Self-Study: Reading a Binder Interface on a Tyrosine Recombinase Domain

The target is a tyrosine recombinase domain-containing protein from Gammaproteobacteria, and the sequence used here may be one domain of it. Enzymes of this family cut and rejoin DNA.

Target sequence: MTPLRQQLIHCMQVRQFAPSTQRSYIDWVKQLAKAYHRSPDELSDDDLKQFLWSLSIDKHLAGGSCYQAFYALRFFYQEVLGRVFQQRLLPPIKRTQKIPELLSPEEVRLIITSCKKTKYRTVFSMCYGCGMRVGEVLALRVSDIDGPQGIVHIHQGKGRKDRRIIIAEQLLHILRKYWRTHPSQEYLFYGTESFKPLGRSSVQKMYTKVKQQVGIQKRGGIHGLRHAFATHQLSAGMPLVQLQHMLGHKSIQTTLRYTHWLPNYQARDGAEFDLIGSLGLSL

The binder is a small helical protein of 92 residues.

Starting binder sequence: MKLTKEEAEELTRDFLEHVLLPDFKKNGKKLTPQDVLEAFIIQFEILKEKAPGITEEEAAEIAKELVAEAASKEGLGSAIFLIDEYIEDYFS

This is the structural model for those sequences.
Amino acid sequence: MTPLRQQLIHCMQVRQFAPSTQRSYIDWVKQLAKAYHRSPDELSDDDLKQFLWSLSIDKHLAGGSCYQAFYALRFFYQEVLGRVFQQRLLPPIKRTQKIPELLSPEEVRLIITSCKKTKYRTVFSMCYGCGMRVGEVLALRVSDIDGPQGIVHIHQGKGRKDRRIIIAEQLLHILRKYWRTHPSQEYLFYGTESFKPLGRSSVQKMYTKVKQQVGIQKRGGIHGLRHAFATHQLSAGMPLVQLQHMLGHKSIQTTLRYTHWLPNYQARDGAEFDLIGSLGLSL
Amino acid sequence: MKLTKEEAEELTRDFLEHVLLPDFKKNGKKLTPQDVLEAFIIQFEILKEKAPGITEEEAAEIAKELVAEAASKEGLGSAIFLIDEYIEDYFS
């Protein structure tokens, strides 16, 4: 047993790591040392990056193993060797396994204002402003919008109930401008003809293009707009029942069990949290 | 290495309490709702790999319960909405 291994074990025992965690961390450090046939303290940041990134790129390990390797080595280098272990050493994670990155309100604003095609810009605005899934937006028919009342009727499949959402004033204004230039007899957001919806792949491609144009390096597809809605409204203090309704969640019982927060409807007159209005758009 | 359900729960609880949360709060940072979601996803991915004897639905439920307990102690219980949104999308 090397002195470094003994130090690692001591650090973990002092912190009361479970035996299985200790075994996992020792194994990762051992694999690192074996890969280079050198003591881990002699390895550069480039050596560490090459080892960690090879787990994903060359060995195709799943995200869980990649996270464990990263945090095991981060613990070892920072707590045992006293050396900075940078976040950029995290290996690439497959798209379906990676943590969705949160868009800031400014980044959302850039995406919406930089999208030159009104149809796609309006789809993005619905995803962010109403918390709708892109599939829900693309399935909207003209008859699903009550323009005078500012209400959208969202039809659900897959065992979910339909829901109705009040469209906040600025978003409703955007939607009315879109409608004036894109009349339709069937789908609100249509493809070539009004009886065919705009394709999800077309929307995703436009979203990715716009993100690249404005220099947003954050990963993720158009679902990131709905994620931003959920997170921004939660941070803005939207009542949990209202948030659950807008997102179309079946239950919030787990969330209520772990919050000691009682709903206090400060906006008892039905005021909506208007994320689109808060962006200060100039369309 | 394959773990039993109970061993996987111990591993992920230990990892959350002693590794992830301290790292997220490094340099006096406050935990955020996004951090709650990130902690869940990391735990979920670890469980799926280390406890192949449980379903992905069971792994998600275990990871959610562990993170929800920790988030509640930080006053972030409402952030569990973000976990529910992720789970709904993952299994859709």

The site is a broad, mostly helical surface with many arginines and aromatic side chains. Binder helix 1 runs along target residues Phe17 to Arg23 and reaches Tyr71 and Arg74. Helix 2 covers the stretch from Ala62 to Gln68 and the loop around Ile99 and Pro100. Helix 3 meets Thr254, Arg257 and Tyr258. Helix 4 lies over the surface formed by Arg226, Ala230, Leu234 and Leu243, close to His249.

Every structure and every change in binding described here comes from a computer model's assessment of each variant, not from a laboratory measurement. Each step is compared with the current lead, which at first is the starting design.

Step 1. Hey, E85F/D89T: good idea or bad idea for binding? Both positions are on helix 4. In the current lead, Glu85 forms a salt bridge with target Arg226 and a hydrogen bond with His249, while Asp89 only grazes His223.

Result: Neither, really. Predicted binding holds steady, and the current lead stays. Phe85 now lies against Arg226, His227, Ala230 and Leu247, and Thr89 makes only slight contact with Lys98 and Pro100. Perhaps the new aromatic contacts simply make up for the lost charge pairing.

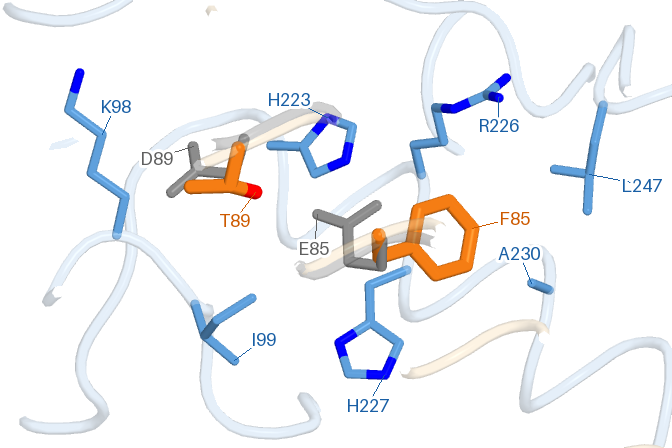
Close-up of E85F/D89T, with the old side chain gray, the new one orange and target residues Lys98, Ile99, His223, Arg226, His227, Ala230 and Leu247 blue. Here and below, any dashes link polar atoms that lie close in one sampled model; only those that persist from model to model count as bonds in the text.

Step 2. If E85F were made on its own, would you call the result a stronger or weaker binder? The lead still has Glu85, with its salt bridge to Arg226 and hydrogen bond to His249.

Result: Stronger, by prediction, and E85F is carried into the current lead. Phe85 rests against His227, Ala230, Leu247 and His249. A likely reason is that a large aromatic ring suits this partly greasy patch better than a charged side chain. Since the same replacement with D89T only tied, Thr89 appears to cost something, though its faint contacts don't show why.

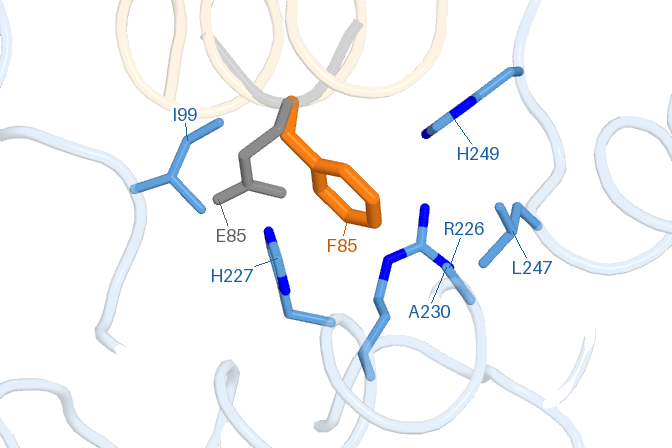
Close-up of E85F, with target residues Ile99, Arg226, His227, Ala230, Leu247 and His249.

Step 3. If you tried L20I/E38N/E65G in the binder, what outcome for binding would you anticipate? Leu20 on helix 1 touches Tyr71. Glu38 on helix 2 forms a salt bridge with Arg95. Glu65 on helix 3 pairs with Arg257 and hydrogen-bonds with Thr254 and Tyr258.

Result: A decline, and a large one in the model, so the lead is unchanged. Ile20 keeps the Tyr71 contact, but Asn38 and Gly65 have no steady partner on the target. The loss of two acids that faced arginines probably matters, although the three replacements came together and their shares can't be separated.

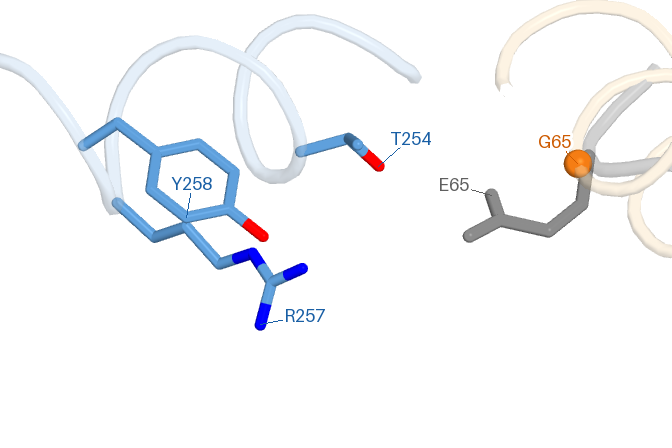
Close-up of E65G, with target residues Thr254, Arg257 and Tyr258.

Step 4. Can the E88A variant out-bind the current lead? Glu88, near the end of helix 4, forms salt bridges with Arg133 and Arg226 and a hydrogen bond with His249.

Result: No, it falls short in the prediction, and the lead stays. Ala88 has no steady contact with the target, and the modelled binder shifts its position. The likely cause is that alanine has no charge to offer the two arginines. New polar contacts from Glu7 and Glu10 on helix 1 don't seem to make up for it.

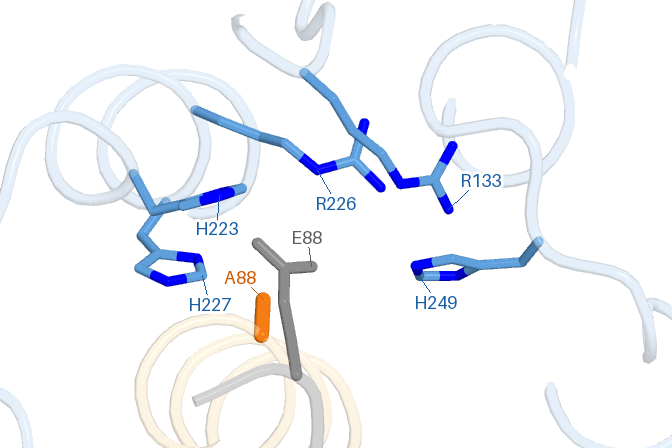
Close-up of E88A, with target residues Arg133, His223, Arg226, His227 and His249.

Step 5. If Y86K were the only difference from the current lead, would binding remain the same? Tyr86 on helix 4 makes only light contact with Thr96 and Ile99.

Result: No, it would decrease, according to the model, and the lead is kept. Lys86 finds no steady contact, and the binder's placement shifts. The contacts explain this only in part, because Tyr86 was touching so little to begin with.

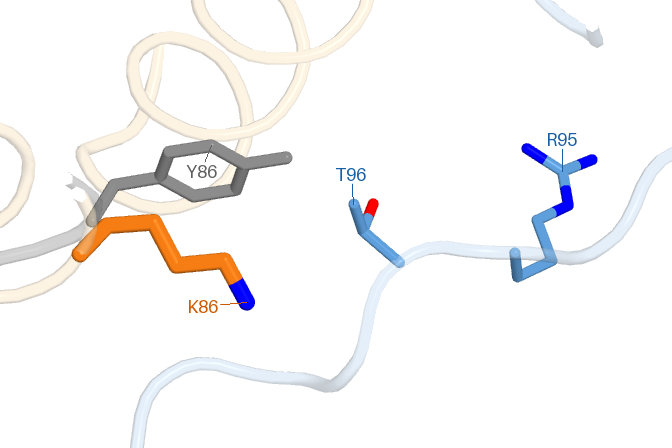
Close-up of Y86K, with target residues Arg95 and Thr96.

Step 6. Hey, Y90H: good idea or bad idea for binding? Tyr90, close to the binder's C-terminal end, lies against Thr96.

Result: Bad idea; predicted binding drops, and the lead does not change. His90 has no steady contact with the target. Histidine's smaller side chain may not cover Thr96 as the tyrosine did.

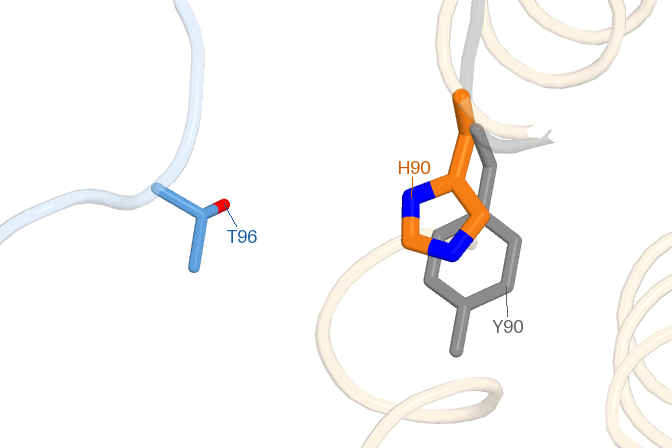
Close-up of Y90H, with target residue Thr96.

Step 7. If E88V/D89N were made, would you call the result a stronger or weaker binder? Glu88 holds Arg133 and Arg226 by salt bridges and also hydrogen-bonds with His249. Its neighbor Asp89 skims Gln97, Pro100 and His223.

Result: Weaker, by prediction, so the lead stands. Val88 moves against Arg257 and Tyr258, Asn89 settles on Pro100, and the whole binder shifts. Valine's new contacts probably can't replace the lost charge pairing, which agrees with E88A, though Asn89 may contribute too.

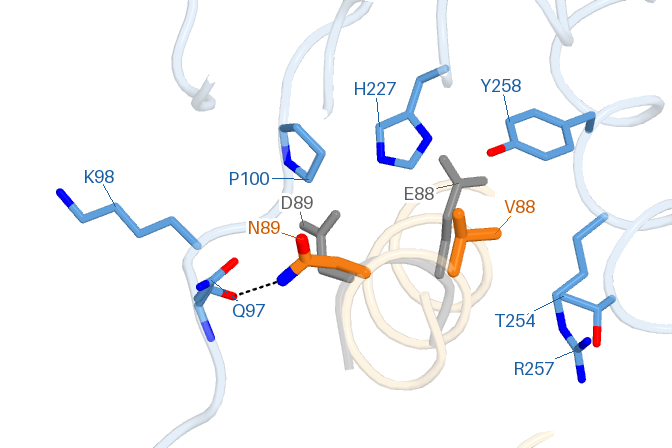
Close-up of E88V/D89N, with target residues Gln97, Lys98, Pro100, His227, Thr254, Arg257 and Tyr258.

Step 8. If you tried D84E in the binder, what outcome for binding would you anticipate? Asp84 on helix 4 sits against His249 and hydrogen-bonds with Ser251.

Result: A decline in predicted binding, and the lead is retained. Glu84 still meets His249 but loses the hydrogen bond to Ser251. The negative charge is unchanged, so the extra length of glutamate is the likely problem.

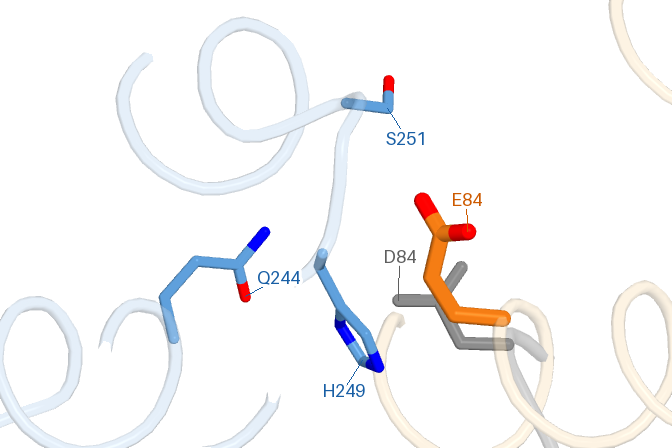
Close-up of D84E, with target residues Gln244, His249 and Ser251.

Step 9. Can the D23K/I41D/E45V variant out-bind the current lead? Asp23 on helix 1 touches Tyr71 and forms a salt bridge with Arg74. On helix 2, Ile41 lies along Arg95 and Glu45 against Tyr67.

Result: No, it ties in the prediction, and the lead remains. Lys23 only grazes Tyr71, and Val45 has slight contact with Gly64 and Gln97. Asp41, however, forms a salt bridge with Arg95 and touches Gln97 and Ile99. One salt bridge gained may offset the one lost, but the set was tried only as a whole.

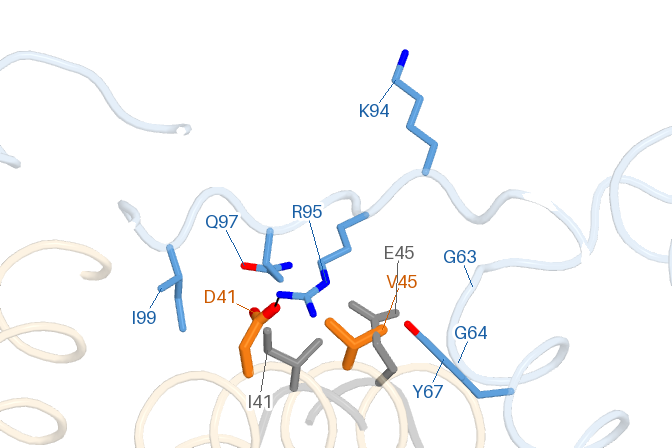
Close-up of I41D/E45V, with target residues Gly63, Gly64, Tyr67, Lys94, Arg95, Gln97 and Ile99.

Step 10. If V19M/S72A were the only difference from the current lead, would binding remain the same? Val19 on helix 1 touches Phe17 and Tyr25. Ser72 on helix 3 touches Tyr258.

Result: No, it would increase, the model predicts, and both replacements join the current lead. Met19 reaches Phe17, Tyr25, Tyr71 and Phe75, and Ala72 contacts Trp261 as well as Tyr258. Methionine's longer, greasy side chain plausibly fits this aromatic cluster, but the gain belongs to the pair.

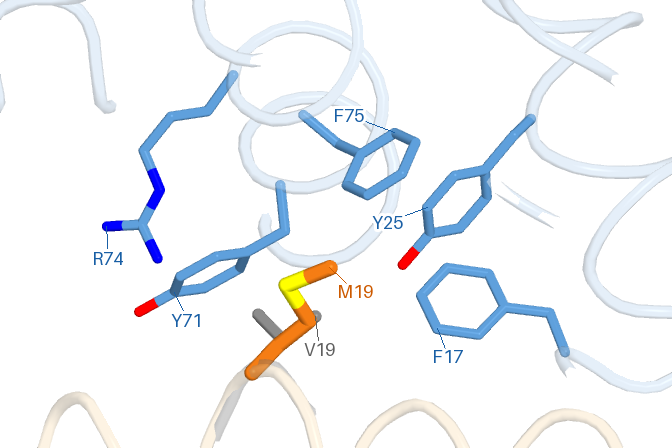
Close-up of V19M, with target residues Phe17, Tyr25, Tyr71, Arg74 and Phe75.

Step 11. Hey, S78A: good idea or bad idea for binding? Ser78, at the start of helix 4, rests against Leu234.

Result: Neither, really. Predicted binding holds steady, and the lead is unchanged. Ala78 makes faint contact with Leu234, Leu240, Thr255 and Thr259. Both side chains are small, so it makes sense that little is gained or lost.

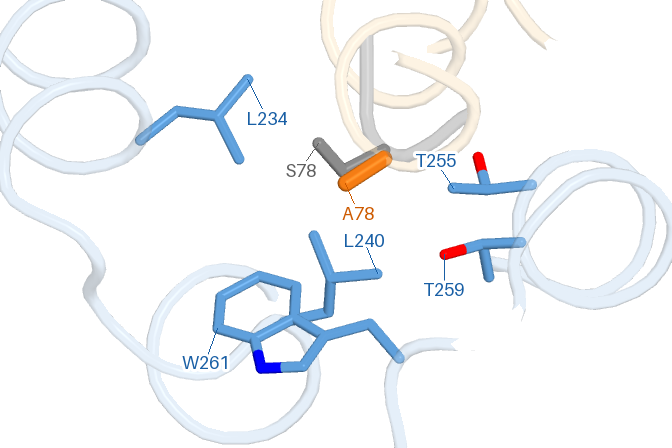
Close-up of S78A, with target residues Leu234, Leu240, Thr255, Thr259 and Trp261.

Step 12. If E7K/E38A/K64L were made, would you call the result a stronger or weaker binder? Glu7 on helix 1 touches Ser20, forms a salt bridge with Arg23 and makes a hydrogen bond to Ser20 through its own backbone. Glu38 pairs with Arg95, and Lys64 on helix 3 lies on Thr254.

Result: Weaker, and by a wide margin in the prediction, so the lead holds. Lys7 keeps the backbone hydrogen bond but brings a positive charge near Arg23. Ala38 only skims Ile99, and Leu64 only skims Arg257. Two lost salt bridges and a new repulsion are the probable causes, with no way to divide the blame.

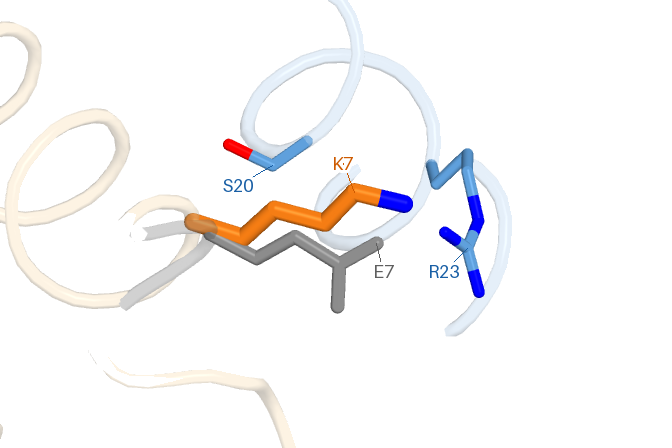
Close-up of E7K, with target residues Ser20 and Arg23.

Step 13. If you tried H18K/I41V/K50V in the binder, what outcome for binding would you anticipate? His18 on helix 1 lies against Phe17, Ile41 against Ile99, and Lys50, near the end of helix 2, grazes Gln68.

Result: An improvement in predicted binding, and all three replacements enter the current lead. Lys18 still covers Phe17, Val41 touches Arg95 and Ile99, and Val50 has no steady contact. These modest changes don't clearly explain the gain, and no single replacement can be credited with it.

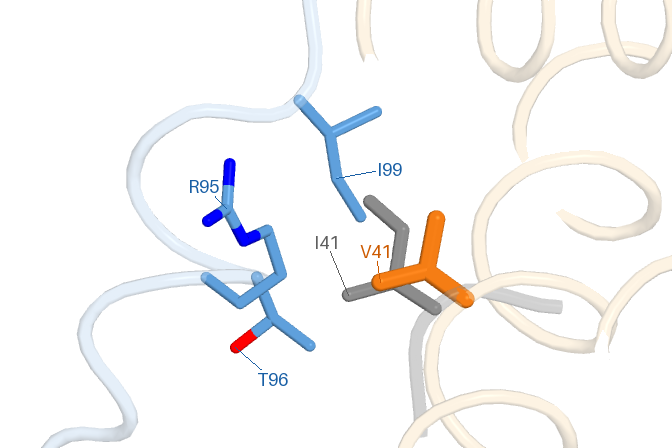
Close-up of I41V, with target residues Arg95, Thr96 and Ile99.

Step 14. Can the D84Y variant out-bind the current lead? In this lead, Asp84 has only slight contact with His249.

Result: No, it ties in the model, and the lead stays. Tyr84 lies against His249 and hydrogen-bonds with Thr255, yet predicted binding does not rise. The contacts don't settle why, though Glu49 on helix 2 loses a hydrogen bond to the backbone of Ala62.

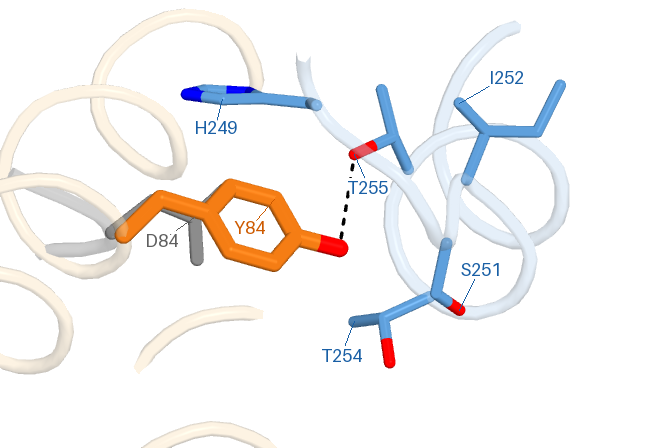
Close-up of D84Y, with target residues His249, Ser251, Ile252, Thr254 and Thr255.

Step 15. If D14S/V41G/E65K were the only difference from the current lead, would binding remain the same? Asp14 on helix 1 hydrogen-bonds with Thr21 and the backbone of Ala18. Val41 touches Arg95 and Ile99. Glu65 pairs with Arg257 and hydrogen-bonds with Thr254.

Result: No, it would decrease, and the model makes the drop a large one. Ser14 only brushes Phe17, Ala18 and Thr21, Gly41 has slight contact with Ile99, and Lys65 has no steady partner. Lost polar, greasy and charged contacts could all contribute, and the trio can't be untangled.

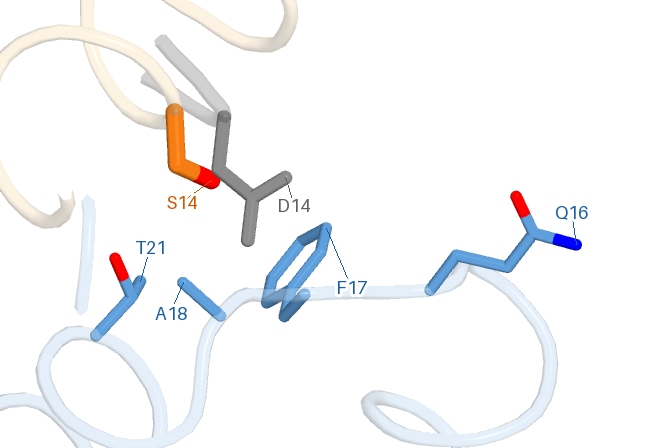
Close-up of D14S, with target residues Gln16, Phe17, Ala18 and Thr21.

The lead from step 13 is therefore the best design overall. It differs from the start by E85F, V19M, S72A, H18K, I41V and K50V, and its predicted binding is far better.

Final binder sequence: MKLTKEEAEELTRDFLEKMLLPDFKKNGKKLTPQDVLEAFVIQFEILKEVAPGITEEEAAEIAKELVAEAAAKEGLGSAIFLIDFYIEDYFS

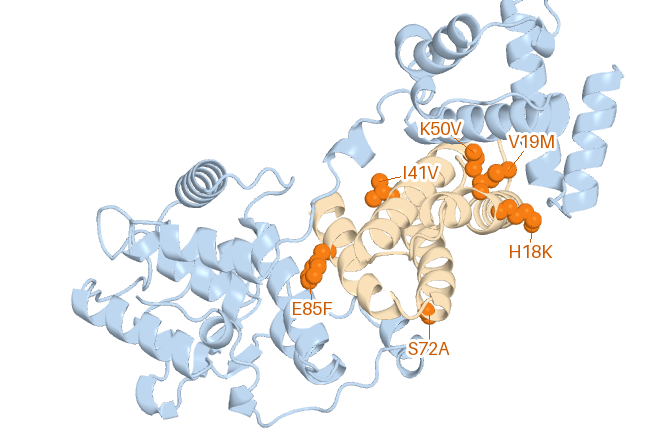
The whole final complex, with the target pale blue, the binder pale orange and the side chains that differ from the start shown as orange spheres.

What does this target want from a binder? The predictions favor acids facing its arginines. Glu88, opposite Arg133 and Arg226, has the clearest support, since alanine alone weakened predicted binding and valine, tried with a neighboring change, did too. Glu7 near Arg23, Glu38 near Arg95 and Glu65 near Arg257 look valuable as well, but they were replaced only in groups. Asp14, which bonds with Thr21 and the backbone of Ala18, carries the same doubt.

The predictions also favor bulk where the target is greasy or aromatic. Phenylalanine at 85 helped on its own, and methionine at 19 helped alongside alanine at 72. Tyrosine is preferred to lysine at 86 and to histidine at 90. Position 41 accepted valine and, in a mixed set, aspartate, while glycine appeared only in a set that did badly.

Some positions are more forgiving. Serine and alanine look equivalent at 78, and at 84 tyrosine matched aspartate although glutamate did worse. The main things to avoid are removing an acid that pairs with an arginine, placing a lysine close to Arg23, and trimming side chains that cover the aromatic and greasy patches.